Client: The target is a MarR family transcriptional regulator from the Asgard group.

Target sequence: MFAGILRSLPPSANFVFYVLDRLGPLPRHRLLDETNLPDRTLGYALEALLKMGLVTKMLDEKDARIRIYDIPSPIIIQA

Starting minibinder sequence: SNAAAASSASKEIELEKILKKLKKAIKEFNEAAAKAGADDDDEDKIMKKLEKMMRKEVDKMIEIMAQ

Consultant: Every structure and outcome here comes from computational prediction, not from measurement.

Client: Is there any predicted binding benefit from E51H in the binder?

Consultant: No benefit, no harm. In the binder's second helix, E51 lies against target P11 and S12, hydrogen bonding to both the side chain and backbone of that serine. Histidine gives up the backbone bond but reaches target Y44, which may be an even trade. The starting design remains the parent, the best design so far on which each variant is built.

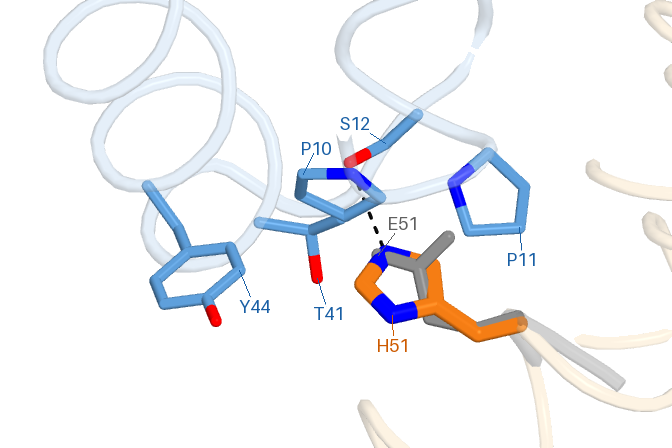
E51H beside target P11, S12 and Y44, with the old side chain gray, the new one orange and target residues blue. Each close-up shows one of several predicted models, with close polar atoms joined by dashes; a bond that most other predictions lack is treated as absent in the text.

Client: What's the predicted binding outcome of I62V?

Consultant: No meaningful shift, so the parent stays. Valine is a carbon smaller than isoleucine, yet from this spot late in the second helix it still reaches target R7 and N14.

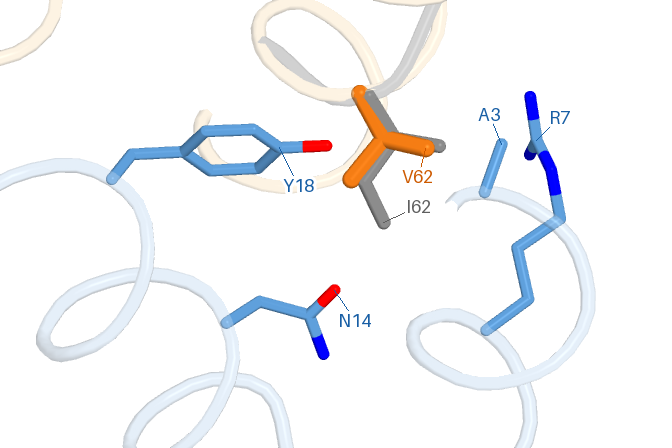
I62V with target A3, R7, N14 and Y18.

Client: How does the variant with A25M, E51H and V58T fare against the target, compared with the parent?

Consultant: It fares better in the predictions and becomes the new parent. Binder position 25, in the first helix, has no lasting target contact as alanine or methionine. H51 again loses the bond to the backbone of target S12, this time adding target P10 as well as Y44. T58 meets target P11 and N14 as valine did, while bringing a hydroxyl to a partly polar patch. E51H alone was neutral, so the gain presumably needs at least one other change, but the contacts don't reveal which.

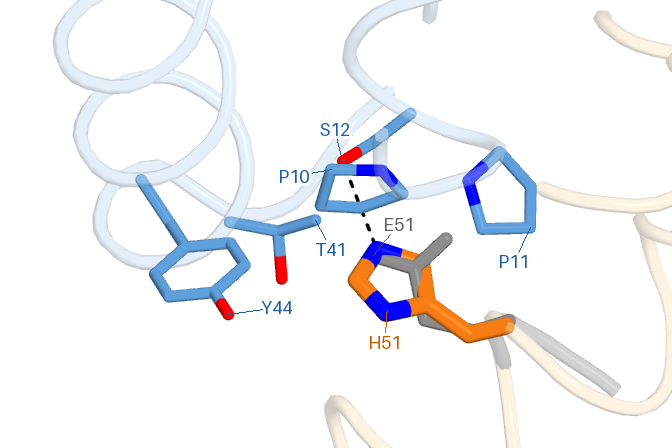
E51H with target P10, P11, S12 and Y44.

Client: Is predicted binding lost with L19M, K49M and H51E?

Consultant: No, it's preserved, and the parent stays. In the first helix, M19 keeps leucine's contact with target Y18 and adds target F15. Binder position 49 has no stable contact either way. E51 recovers the backbone bond to target S12 while letting go of target P10 and Y44, another sign that glutamate and histidine may serve about equally there.

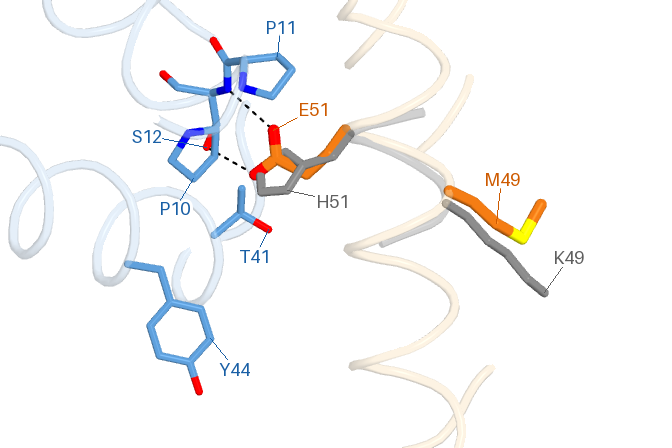
H51E and K49M with target P10, P11, S12 and Y44.

Client: Do L15E, L19W and E43Q favour modelled binding or disfavour it?

Consultant: Neither, it seems, so none is kept. E15 retains leucine's contact with target Y18 and forms a salt bridge to target R22, while binder E16 loses its own. The large W19 ring spreads beyond target Y18 to F15, V19, R22 and L23, and hydrogen bonds to the backbone of target E34. In the second helix, uncharged Q43 still touches target R40 but cannot keep the salt bridge. Gains and losses may cancel.

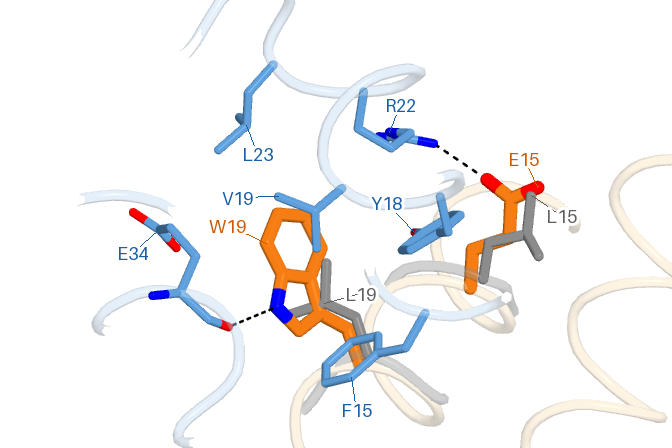
L19W and L15E with target F15, Y18, R22 and E34.

Client: Any computed binding benefit from N2D?

Consultant: No benefit and no harm, leaving the parent as it is. This loop position at the binder's start makes no lasting target contact with either an amide or an acid.

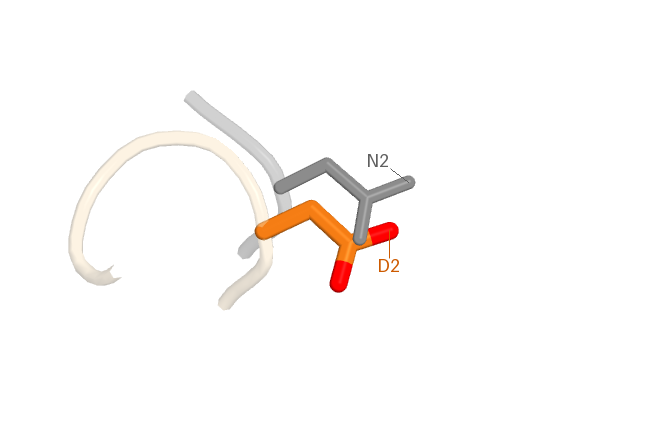
N2D, with no target residue near enough to draw.

Client: What's the expected binding outcome of E16Y, I26F and M61L?

Consultant: A large reduction, so they are dropped. In the first helix, Y16 replaces the salt bridge to target R22 with only a glancing contact. F26 keeps isoleucine's partners, target F15, N36 and L37, and adds P38. In the second helix, L61 holds target Y18 but loses N14 and F15. Binder E43 also parts from target R40. Any of the three changes could contribute.

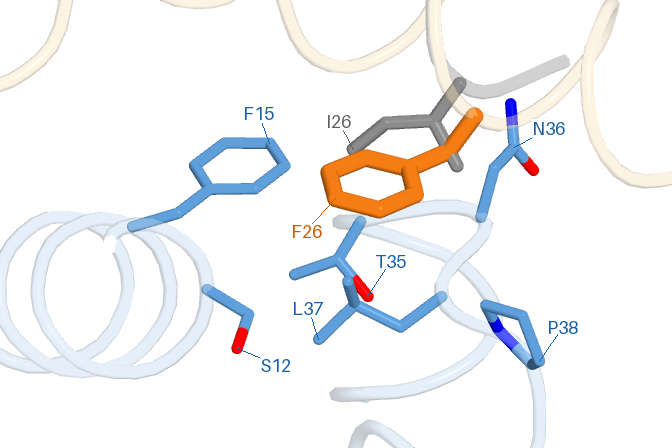
I26F with target F15, N36, L37 and P38.

Client: How does the L15Y variant compare with the parent?

Consultant: It's predicted to fare worse, so leucine stays. Binder L15 rests against the ring of target Y18, whereas tyrosine finds no stable contact. Binder M61 also loses target F15. The larger, stiffer side chain probably cannot settle where leucine does.

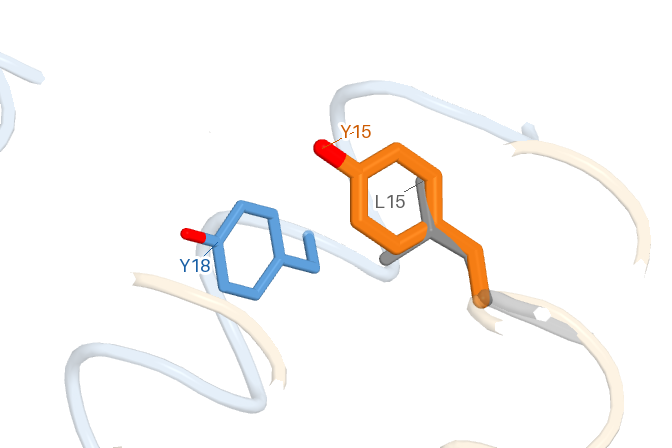
L15Y with target Y18.

Client: Is modelled binding lost with E16D, L22M and N30Q?

Consultant: Yes, it declines, and the parent stands. All three sit in the first helix. D16 keeps the negative charge but loses the salt bridge to target R22, plausibly because it is shorter. M22 meets target F15 as leucine did, and Q30 preserves the hydrogen bond to the backbone of target N36 while adding contact with P38. The missing bridge is a reasonable suspect, though it isn't isolated.

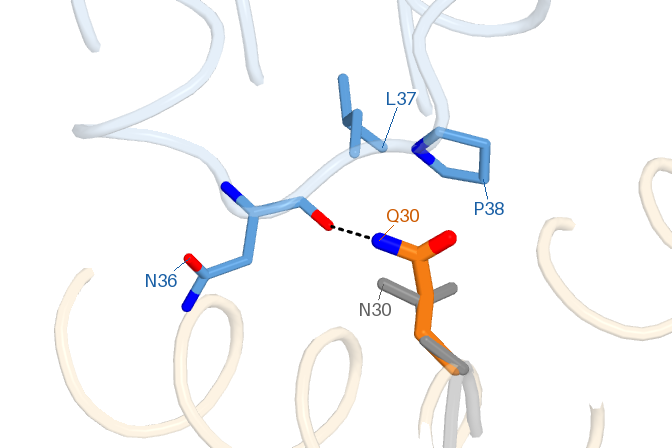
N30Q with target N36, L37 and P38.

Client: Does E14L favour predicted binding or disfavour it?

Consultant: Neither, it seems, and it isn't adopted. This first-helix position doesn't consistently engage the target before or after, which may be why swapping a charge for a hydrophobic group matters little.

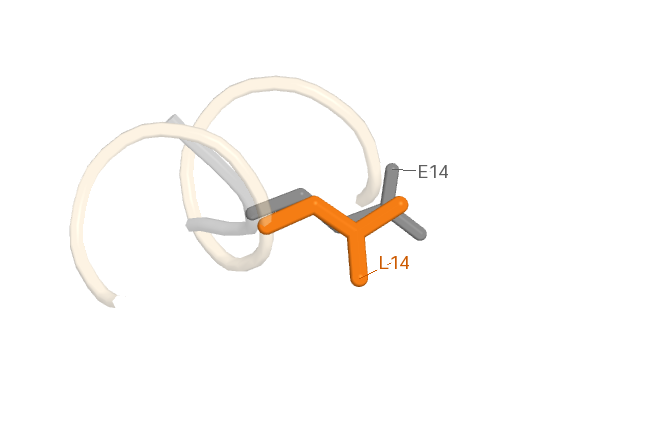
E14L, with no target residue within drawing range.

Client: Any predicted binding benefit from L22R, E43Q and R55L?

Consultant: None. Together they're a large liability and are discarded. The binder's new arginine still touches target F15, but puts a charge where leucine offered a nonpolar surface. Q43 loses the salt bridge to target R40, and L55, in the second helix, keeps arginine's contact with target P11. E43Q appeared in a neutral variant earlier, so I suspect L22R more, without being able to separate the three.

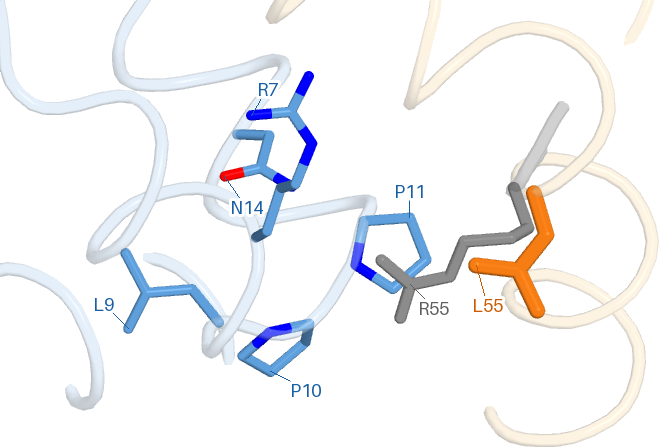
R55L with target P10, P11 and N14.

Client: What's the computed binding outcome of K27Q?

Consultant: No meaningful shift, so the parent keeps lysine. From the first helix, both side chains only graze target N36, suggesting that the charge adds little here.

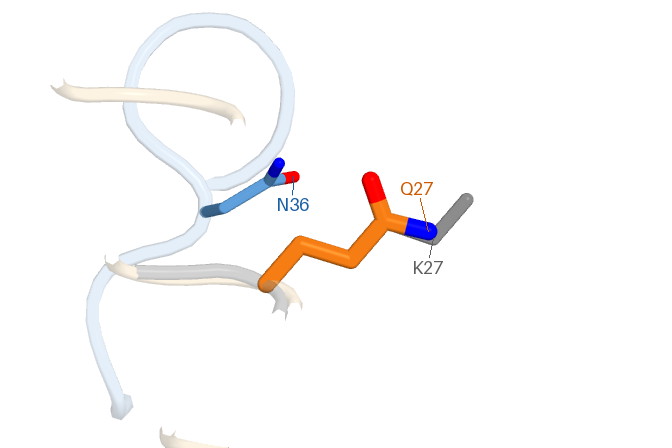
K27Q with target N36.

Client: How does the variant with L19Y, L22R and L50K fare relative to the parent?

Consultant: It fares far worse in the predictions and is set aside. The parent's L19, L22 and L50 lean on target Y18, F15 and P38 respectively. The variant cannot be placed reliably on the target, so its contacts are unknown. Putting two positive charges into a hydrophobic face is a plausible cause.

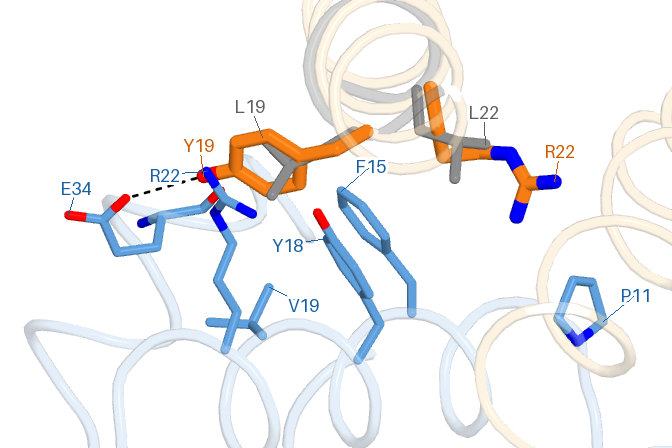
L19Y and L22R with target F15, Y18, R22 and E34.

Client: Is predicted binding lost with A3V, D40E and T58A?

Consultant: No, it's preserved, with no change of parent. Binder positions 3 and 40, early in the first and second helices, lack lasting target contacts before and after. A58 still meets target P11 and N14, while binder R55 gains hydrogen bonds to target N14 and the backbone of target L9. Threonine's hydroxyl looks dispensable, at least in this combination.

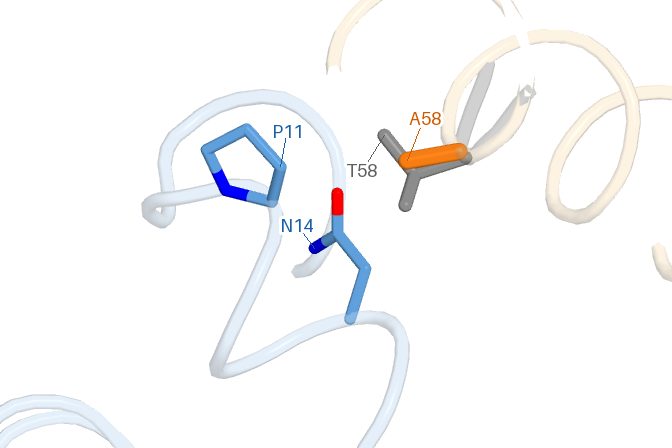
T58A with target P11 and N14.

Client: Do L15Y, D44E and M61K favour computed binding or disfavour it?

Consultant: They disfavour it and aren't kept. Y15 loses target Y18 and only brushes target R22. In the second helix, E44 loses aspartate's salt bridge to target R40 despite having the same charge. K61 retains target Y18 but not N14 or F15, and binder M65 comes away from target F17 and Y18. L15Y was harmful alone, so the cost of the other two is uncertain.

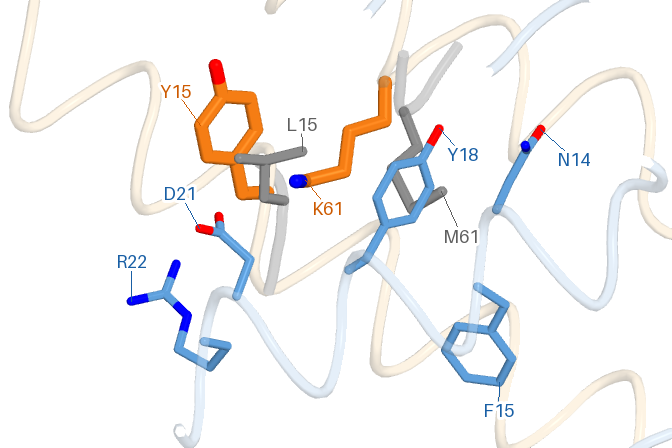
M61K and L15Y with target N14, F15, Y18 and R22.

Client: Any modelled binding benefit from I26F by itself?

Consultant: None. It's a liability, so isoleucine stays. The ring keeps target F15, N36 and L37 and adds P38, but binder L50 loses that same proline and binder M47 loses target Y44. The extra bulk may disturb how the second helix sits. The drop is smaller than when E16Y and M61L came with it, suggesting that pair added harm.

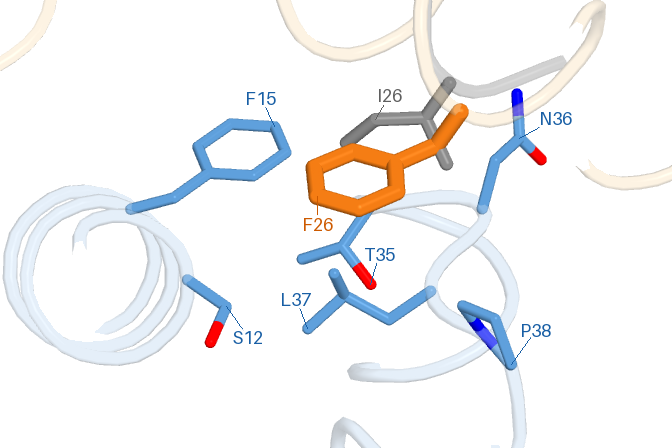
I26F with target F15, T35, N36, L37 and P38.

Client: What's the predicted binding outcome of E16W, R55W and M61T?

Consultant: A reduction, so the parent holds. W16 lies against target R22 but cannot form glutamate's salt bridge. W55 touches target P11 as arginine did. The short T61 keeps target Y18 while losing N14 and F15, and binder L15 slips off target Y18. The losses at binder positions 16 and 61 echo earlier variants, though their shares remain unclear.

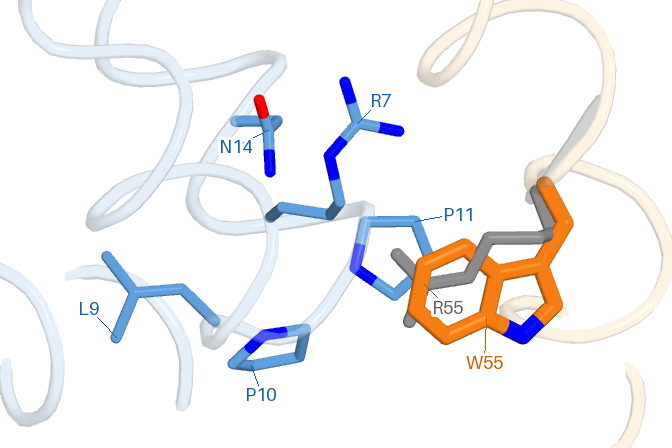
R55W with target P10, P11 and N14.

Client: Briefly, how does the L19H variant fare compared with the parent?

Consultant: It's predicted to fare better, and it becomes the parent. Where leucine touched only target Y18, histidine meets both F15 and Y18 and hydrogen bonds to target R22 and the backbone of target E34. A compact polar ring seems to suit this boundary between aromatic and charged residues. Methionine and tryptophan also reached target F15 in neutral variants, and tryptophan made the backbone bond too. The hydrogen bond to target R22 may therefore be what sets histidine apart, although those variants carried other changes.

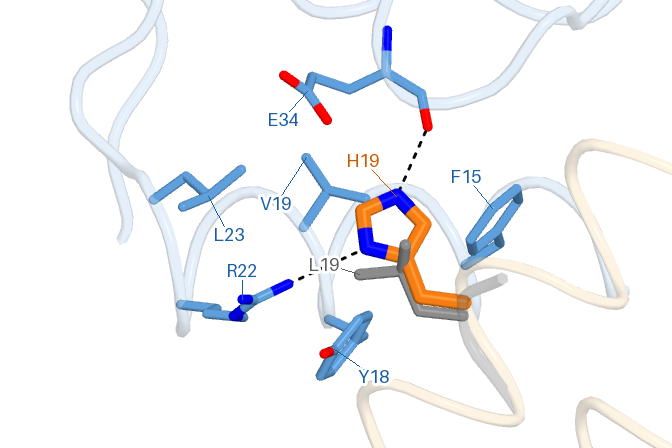
L19H with target F15, Y18, R22 and E34.

Client: Is computed binding lost with I26V, E43R and R55H?

Consultant: Yes, it declines sharply, and the changes are dropped. The smaller V26 keeps target N36 and L37 but no longer reaches F15. R43 loses glutamate's contact and salt bridge with target R40, which it probably repels. H55 rests on target P11, which arginine only skims in this parent. Binder M47 and H51 also lose target Y44, and binder L50 loses target P38. Poorer packing and charge reversal could both contribute.

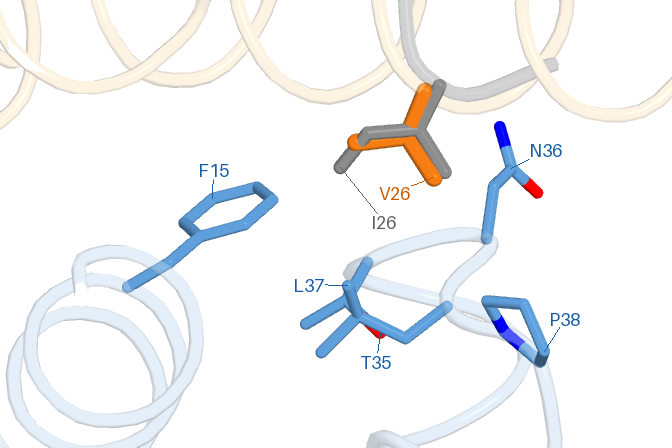
I26V with target F15, N36 and L37.

Client: Which design is best overall?

Consultant: The one carrying A25M, E51H and V58T, followed by L19H. It is predicted to bind better than the starting design, and its interface is modelled with confidence.

Final sequence: SNAAAASSASKEIELEKIHKKLKKMIKEFNEAAAKAGADDDDEDKIMKKLHKMMRKETDKMIEIMAQ

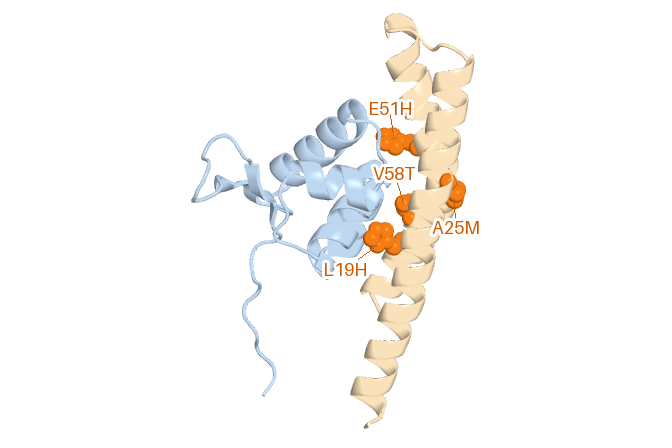
The final complex, with the target pale blue, the binder pale orange and side chains that differ from the start as orange spheres.

Client: What does this target want from a binder?

Consultant: The predictions favour two helices presenting a closely fitted hydrophobic face. Binder L15, L22, I26, M54, M61 and M65 cover the patch around target F15 and Y18, while binder L50 meets target P38 and binder M47 meets target Y44. Size appears to matter: isoleucine is preferred to phenylalanine at binder position 26, and leucine to tyrosine at 15. Methionine at 61 reaches target N14 and F15, which its replacements miss, though those always came with other changes.

Around that face, the predictions favour well-placed polar groups. Histidine at binder position 19 has the clearest support, as the only change that improves the design by itself. The best design also keeps E16 opposite target R22, E43 opposite target R40, and N30 bonded to the backbone of target N36. There is some latitude elsewhere in the binder: glutamate or histidine at 51, a small side chain at 58, isoleucine or valine at 62, and the swaps seen at 2, 14 and 27.

The predictions argue against those bulkier aromatics at binder positions 15 and 26. On the less direct evidence of combined changes, they also argue against positive charges at 22, 43 or 50, shrinking I26, replacing M61, and leaving target R22 without an acidic partner.